The target is a DsbA family oxidoreductase from Sporomusaceae.

Target sequence: MRRSLRVVFDFACPYCYLLWGYVQELRRTAPVQLEWLPWEINPDLTLAGKVLQPGASGVSQPDQLGASLGLVPSARTVLSNTHQALAALEFAKDHGQGDAWLDAVFPAHFVDGQDIGQLPVLLQLAQEIGFDVQELEAALQAGRYDQRLLDNEAYCQEHQIEWVPTVLWGQEKLLEGVISFSVFKDTLKTLF

Starting binder: RRRYRFRLLGIDLDVPMQEFQYLLFMLLQQAPPEQQRRAAAELREQFPDSPDVKFFVETVAENQ

The predicted pose of the binder on its target:
């Protein structure tokens, strides 16, 4: 039986976004089948998220260090809560649209600076890619996928997965953390 | 989730994993090479088992 390729990830993680970009690049020349498993990188973050602002009180510690070094803050203004975006991924998977959801949410967050913790943002993205918006909203408000997210957390704890991204081949940790594209590509070649 | 309590480039930090990744990503994108090299040396010493730090150190070395 063929083993499955899976990536443990969160939408808030910039290295997960980088890995998603690697997958898009490989897909230009070959089919790449993998499942993205939710892992909420900051489960203590409130639904409002954390505002990233240069210079003033409330400035994040990374931005304070950046300012002391003369660096420009990220265009992103909010560290988003990702719980609902990850629950919506599970909804999308049940409708055969998991990849479409990843392709909508990652750029919305990292390129467009949208707060993917906000339900109106998620529902707008869902409408743009043709989801049943009313069914998605009902599912999210009812917490329909919350148990699946908890089950993913339990799986990660059981298998000592403490980093995102983590690439799994079957139950084996193939890659832990972010890597170069060439290493990612070469690693995947060893599987086929 | 991990919290990171450390000193980097003379500044004390106490951040969750999400902000730690953000900091490393910002340093790779924007910091001058000398500050990247100093940060890499300090981070390697403090977090030898972190894949995020390993990637940071390797990327800084490749950009020399």
């Amino acid at each position: 039986m063929r083993r499955s390729l899976r990536v443990v990830f969160d939408f808030a993680c910039p290295y997960c976004y980088l890995l998603w970009g690697y997958v898009q690049e490989l897909r230009r020349t070959a089919p790449v089948q993998l499942e993205w498993l939710p892992w909420e990188i900051n489960p203590d973050l409130t639904l409002a998220g954390k505002v990233l602002q240069p210079g003033a009180s409330g400035v994040s510690q990374p931005d304070q260090l950046g300012a002391s070094l003369g660096l420009v803050p990220s265009a992103r203004t909010v560290l988003s809560n990702t719980h609902q975006a990850l629950a919506a991924l599970e909804f999308a998977k049940d409708h055969g649209q998991g990849d479409a959801w990843l392709d909508a949410v990652f750029p919305a967050h990292f390129v467009d600076g949208q707060d993917i913790g906000q339900l109106p943002v998620l529902l707008q993205l869902a409408q743009e890619i043709g989801f049943d918006v009313q069914e998605l909203e009902a599912a999210l408000q009812a917490g329909r996928y919350d148990q699946r997210l908890l089950d993913n957390e339990a799986y990660c704890q059981e298998h000592q997965i403490e980093w995102v991204p983590t690439v799994l081949w079957g139950q084996e940790k193939l890659l832990e953390g972010v890597i170069s594209f060439s290493v990612f590509k070469d690693t995947l070649k060893t599987l086929f | 989730r991990r919290r990171y309590r450390f000193r980097l480039l003379g500044i004390d930090l106490d951040v969750p994993m999400q902000e730690f990744q953000y900091l490393l990503f910002m340093l790779l994108q924007q910091a001058p090479p000398e500050q990247q090299r100093r940060a890499a040396a300090e981070l390697r010493e403090q977090f030898p088992d972190s894949p995020d730090v390993k990637f940071f150190v390797e990327t800084v070395a490749e950009n020399q």

All structures and binding outcomes here were predicted computationally, not measured.

The first step was E19A. In the starting design, which served as the baseline, binder Glu19 formed a salt bridge with target Lys50 and rested against Pro62 and Leu79. The variant ranked far worse, and no reliable pose emerged. Alanine has neither the charge nor the reach of glutamate, and losing either could explain the drop.

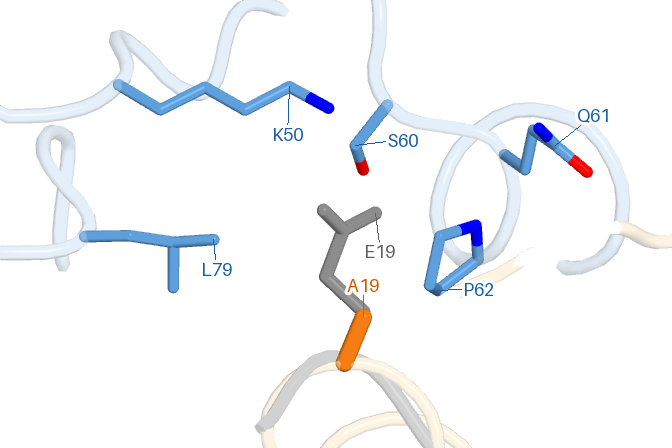
E19A near target Lys50, Pro62 and Leu79, overlaid on the baseline pose, with the old side chain gray, the new one orange and target residues blue. These views use one predicted model apiece and draw its polar contacts as dashes; the text goes by what most predictions agree on, which may be fewer bonds.

Step two combined L8I and D14E. Binder Leu8 only grazed target Leu65, while Asp14, in the second strand, hydrogen-bonded through its backbone to target Gln61. Predicted binding was much weaker, with no dependable placement. Both replacements are conservative, and the contacts do not reveal which mattered.

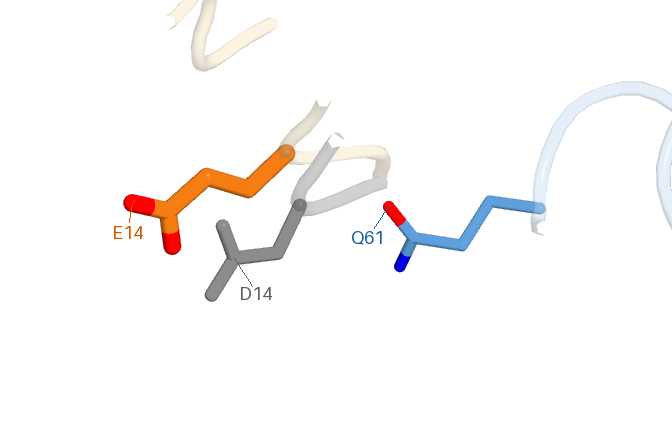
D14E beside target Gln61.

Next came Q21M, in the binder's first helix. Gln21 lay against target Pro14 and Tyr15 and hydrogen-bonded to the backbone of Val164. This design scored far below the baseline and could not be docked with confidence. Methionine is similar in size but lacks the amide, which suggests that the hydrogen bond mattered.

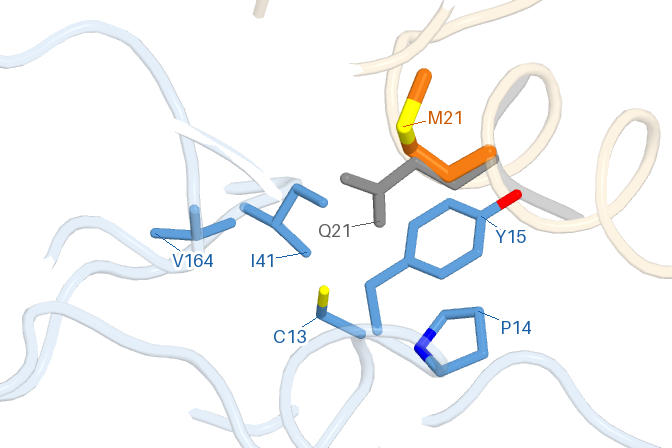
Q21M overlaid on the baseline pose, near target Pro14, Tyr15 and Val164.

I11H replaced a binder strand residue that leaned on target Leu65. The ranking was essentially unchanged, so Ile11 stayed. Histidine kept the Leu65 contact and added a hydrogen bond to target Ser68, but binder Leu9, Val15 and Gln18 lost touch with target Leu69, Pro62 and Leu79, respectively. The gain and the losses may have cancelled out.

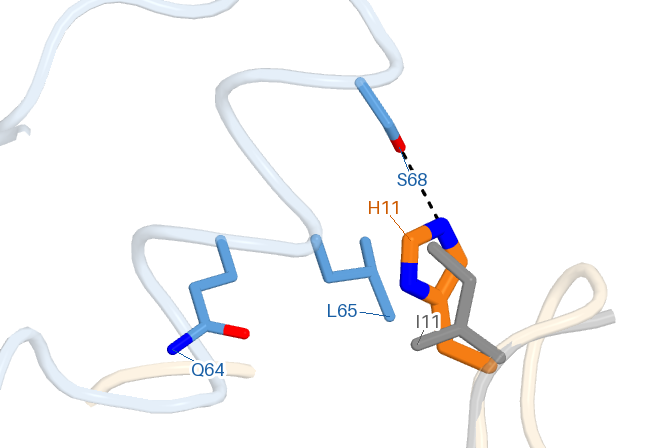
I11H with target Gln64, Leu65 and Ser68.

Step five, L23V, shortened a first-helix side chain that sat against target Pro62 and Leu65. It scored about level with the baseline and was not adopted. The binder took a different pose, in which the backbone of Val23 hydrogen-bonded to target Tyr15. The tie therefore says little about how valine would fit the original site.

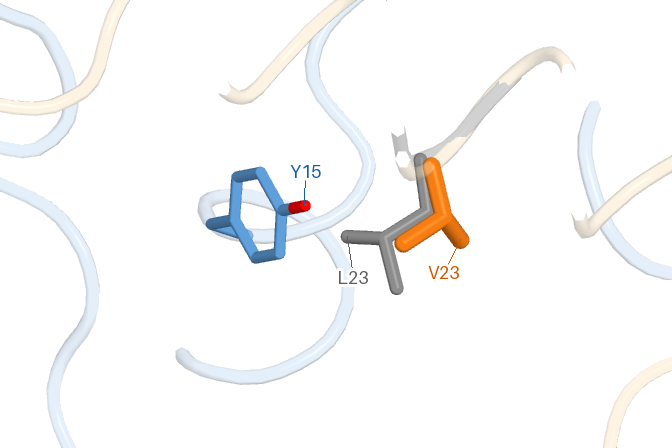
L23V near target Tyr15, with the old binder overlaid on the new pose.

F55Y added a hydroxyl to a ring in the binder's third helix that nestled among target Tyr15, Leu18, Val178 and Ile179. The result was a much poorer predicted binder, without a trustworthy pose. That patch is largely hydrophobic, so the hydroxyl may have been crowded or buried without a partner.

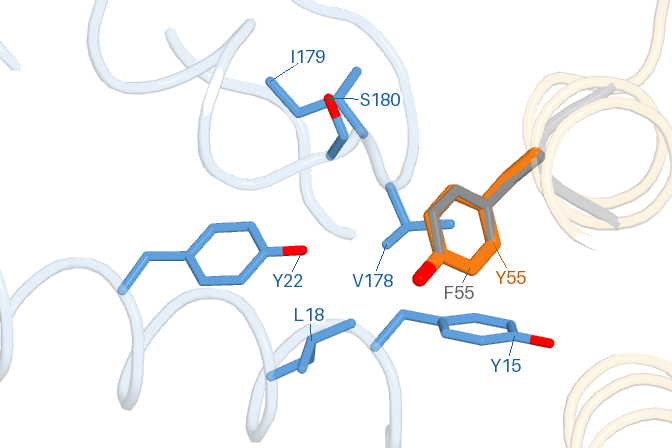
F55Y overlaid on the baseline pose, among target Tyr15, Leu18, Val178 and Ile179.

Step seven paired Q21D with P51F. Binder Gln21 contacted target Pro14, Tyr15 and the Val164 backbone, and binder Pro51, at the start of the third helix, lay against target Trp163, Glu176 and Gly177. The pair was computed to be strongly unfavorable, leaving the pose uncertain. Aspartate is shorter than glutamine and cannot ordinarily donate a hydrogen bond, while phenylalanine is much bulkier than proline. Either could have been responsible.

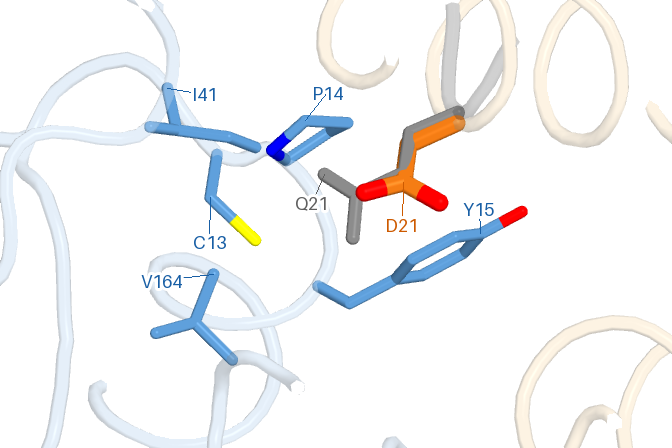
Q21D overlaid on the baseline pose, near target Pro14, Tyr15 and Val164.

L13Q put a polar group on the binder's second strand, where leucine had touched target Gln61. It ranked far below the baseline, and no convincing complex formed. A hydrophobic side chain may be needed here to cover the target surface or to support the binder's own fold.

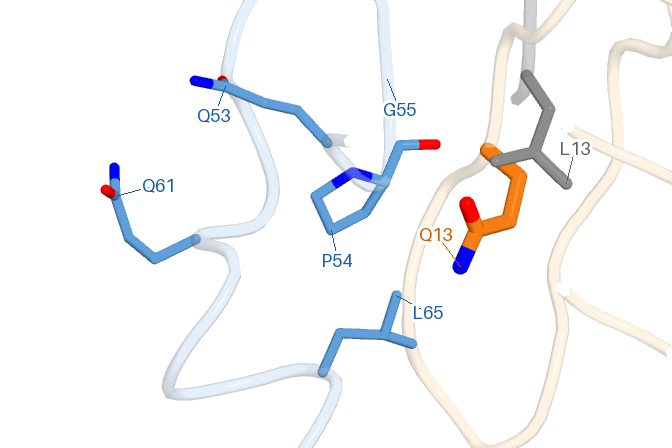
L13Q with target Gln61 and Leu65 nearby.

D14Q then changed binder Asp14, whose backbone bonded to target Gln61, on its own. Predicted binding was far weaker, with no settled pose. Glutamine has the same backbone groups, so the contact does not explain this. Both replacements tried here were longer than aspartate, hinting that the short side chain helped shape the strand, although glutamate was never tested alone.

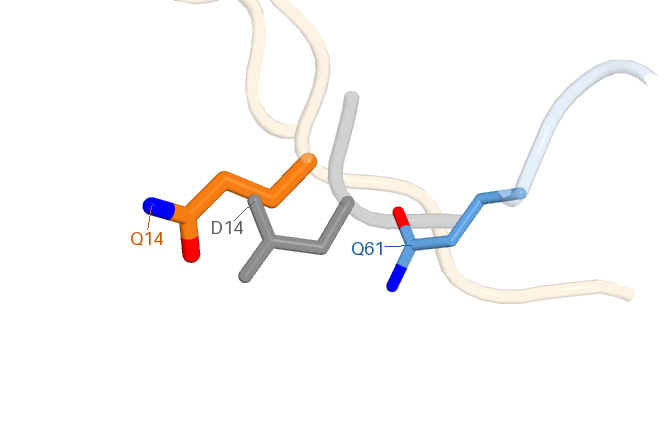
D14Q beside target Gln61.

In step ten, E19D shortened the binder glutamate that reached target Lys50, Pro62 and Leu79. The variant scored far lower and had no reliable pose. Because aspartate keeps the charge, this result and the alanine one together suggest that the position needed glutamate's length.

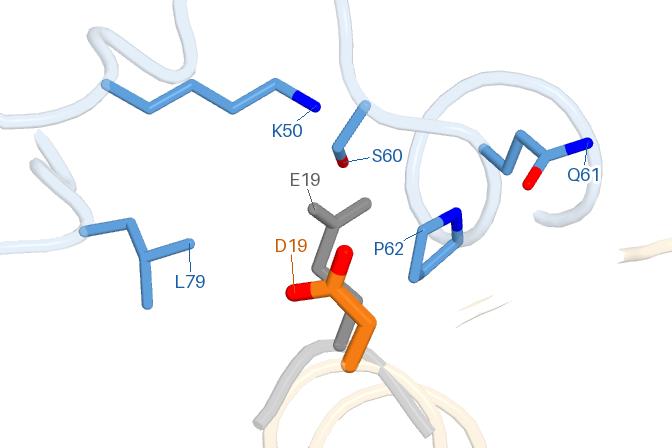
E19D overlaid near target Lys50, Pro62 and Leu79.

D52N swapped an acid for an amide in the binder's third helix, where Asp52 touched target Tyr15. It was computed to be highly unfavorable, and the binder's placement became doubtful. The shape hardly changed, so the charge or hydrogen-bonding pattern probably mattered, though no salt bridge with the target was there to explain it.

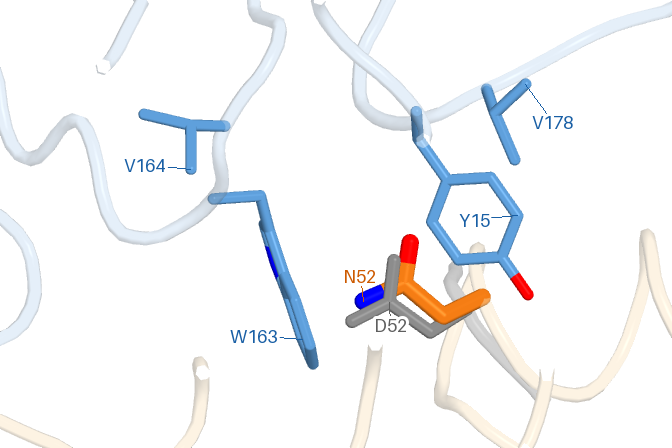
D52N near target Tyr15, Trp163, Val164 and Val178.

V15L enlarged a second-strand residue of the binder that lay against target Gln61 and Pro62. This was a better predicted binder and became the baseline. Leucine kept the same partners, while binder Glu19 lost contact with Pro62 and binder Ala31 eased away from target Leu71. The longer hydrophobic side chain may have filled the space more snugly, since no new partner accounted for the gain.

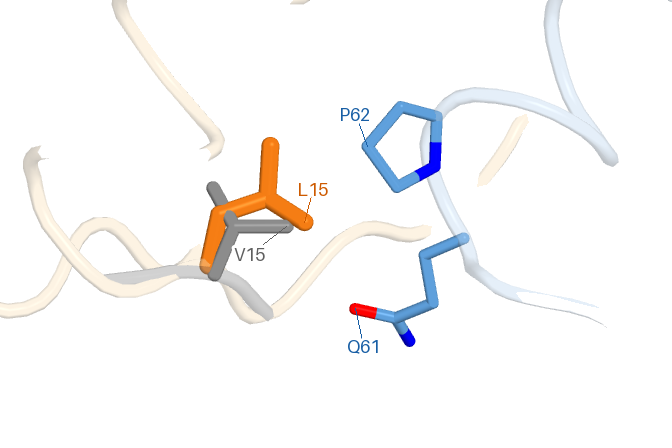
V15L against target Gln61 and Pro62.

Step thirteen was A31P, in the loop after the binder's first helix, where alanine now only brushed target Leu71. It ranked worse than the baseline and was dropped. Proline did make firmer contact with Leu71, but its backbone restrictions may have cost more than that contact returned.

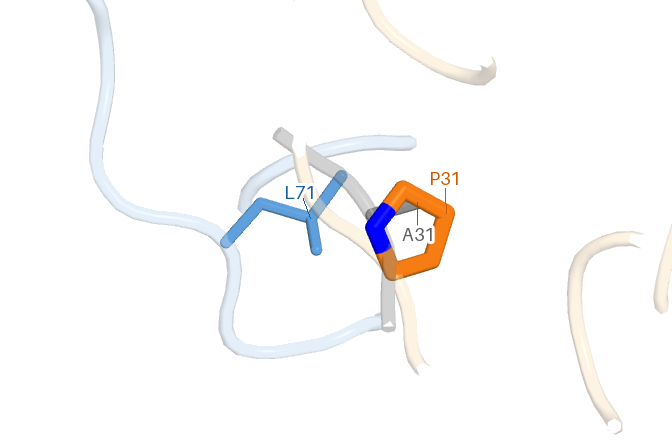
A31P beside target Leu71.

P51E introduced a charge where the binder's proline met target Trp163, Glu176 and Gly177. The design scored far below the baseline, with no credible pose. Repulsion from Glu176 is possible. However, the earlier phenylalanine variant also fared poorly, albeit with a second replacement, so proline's compact, rigid ring may be what suited this spot.

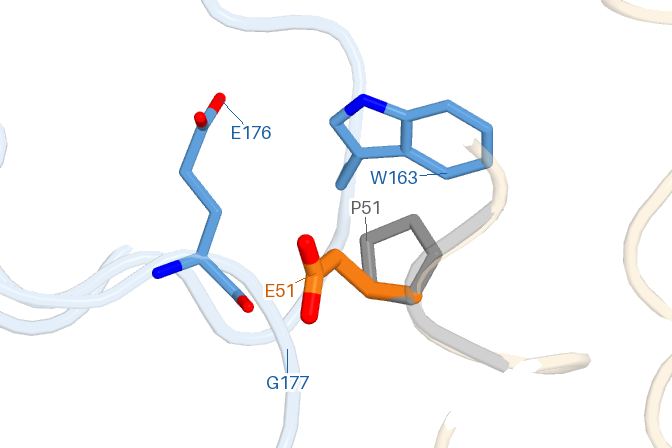
P51E overlaid on the baseline pose, near target Trp163, Glu176 and Gly177.

Q18E altered a first-helix residue of the binder that touched target Ile41, Asn42 and Leu79 and hydrogen-bonded to Asn42. Predicted binding was stronger, and the replacement joined V15L in the baseline. Glu18 retained the Ile41 contact and the Asn42 hydrogen bond but left Leu79. Binder Glu19 regained target Pro62 and switched its salt bridge from Lys50 to Arg76, while binder Tyr22 traded target Leu52 for Ser74. The benefit may have come from this rearrangement, or from a carboxylate accepting the Asn42 hydrogen bond more strongly.

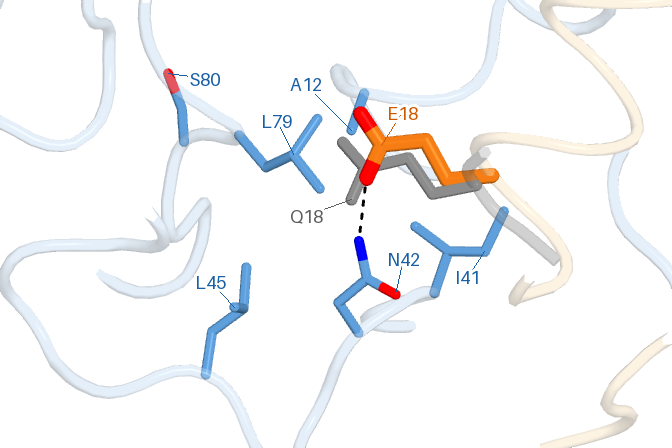
Q18E with target Ile41, Asn42 and Leu79.

Step sixteen combined D12E and L28A. Binder Asp12, in the second strand, was only marginally in contact with target Gln61, and Leu28, in the first helix, had no consistent target partner. The pair ranked better and was kept. Glu12 still only skimmed Gln61, and Ala28 gained no stable partner. The contacts do not explain the improvement, and neither replacement can be credited alone.

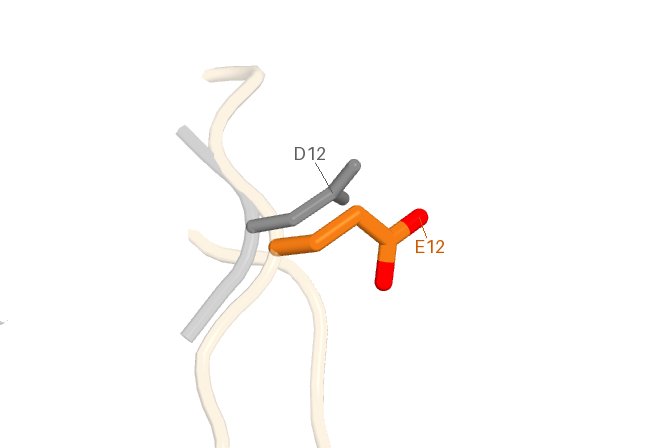
D12E, with no target residue close enough to be drawn.

That design, carrying D12E, V15L, Q18E and L28A, was the best overall. It ranked far better than the start and had a confidently predicted interface.

Final binder: RRRYRFRLLGIELDLPMEEFQYLLFMLAQQAPPEQQRRAAAELREQFPDSPDVKFFVETVAENQ

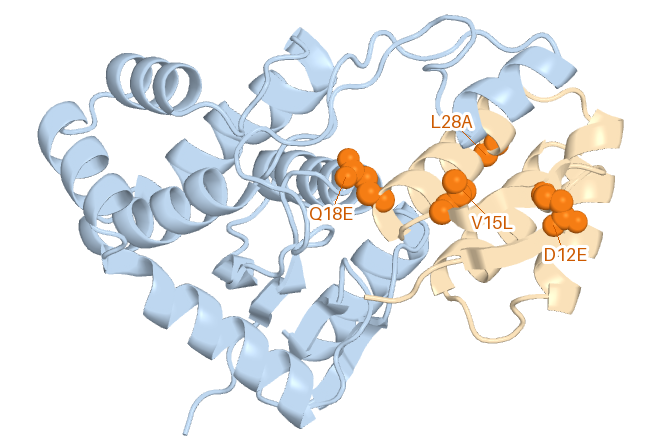
The final complex, with the target pale blue, the binder pale orange and the side chains that differ from the start shown as orange spheres.

For this target, the predictions favor hydrophobic contact combined with precisely sized polar side chains. On the binder's second strand, they favor Leu13 and Leu15 against the target's Gln61 and Pro62 region, with aspartate at 14. In the first helix, they favor Glu18 bonding to target Asn42, a full-length Glu19 reaching Pro62, Leu79 and Arg76, and the Gln21 amide at the Val164 backbone. In the third helix, they favor Pro51 against target Trp163, Asp52 beside Tyr15, and Phe55 in the patch formed by Tyr15, Leu18, Val178 and Ile179. Binder Arg1, Met17, Tyr22, Met26 and Gln30 also contributed to the modelled interface but were never varied.

The predictions argue against shortening binder Glu19, removing the Gln21 amide, putting glutamine at 13 or 14, adding proline at 31 or an acid at 51, neutralizing Asp52, or adding a hydroxyl to Phe55. Even chemically similar replacements often ranked far worse, and gaining a contact did not by itself strengthen predicted binding.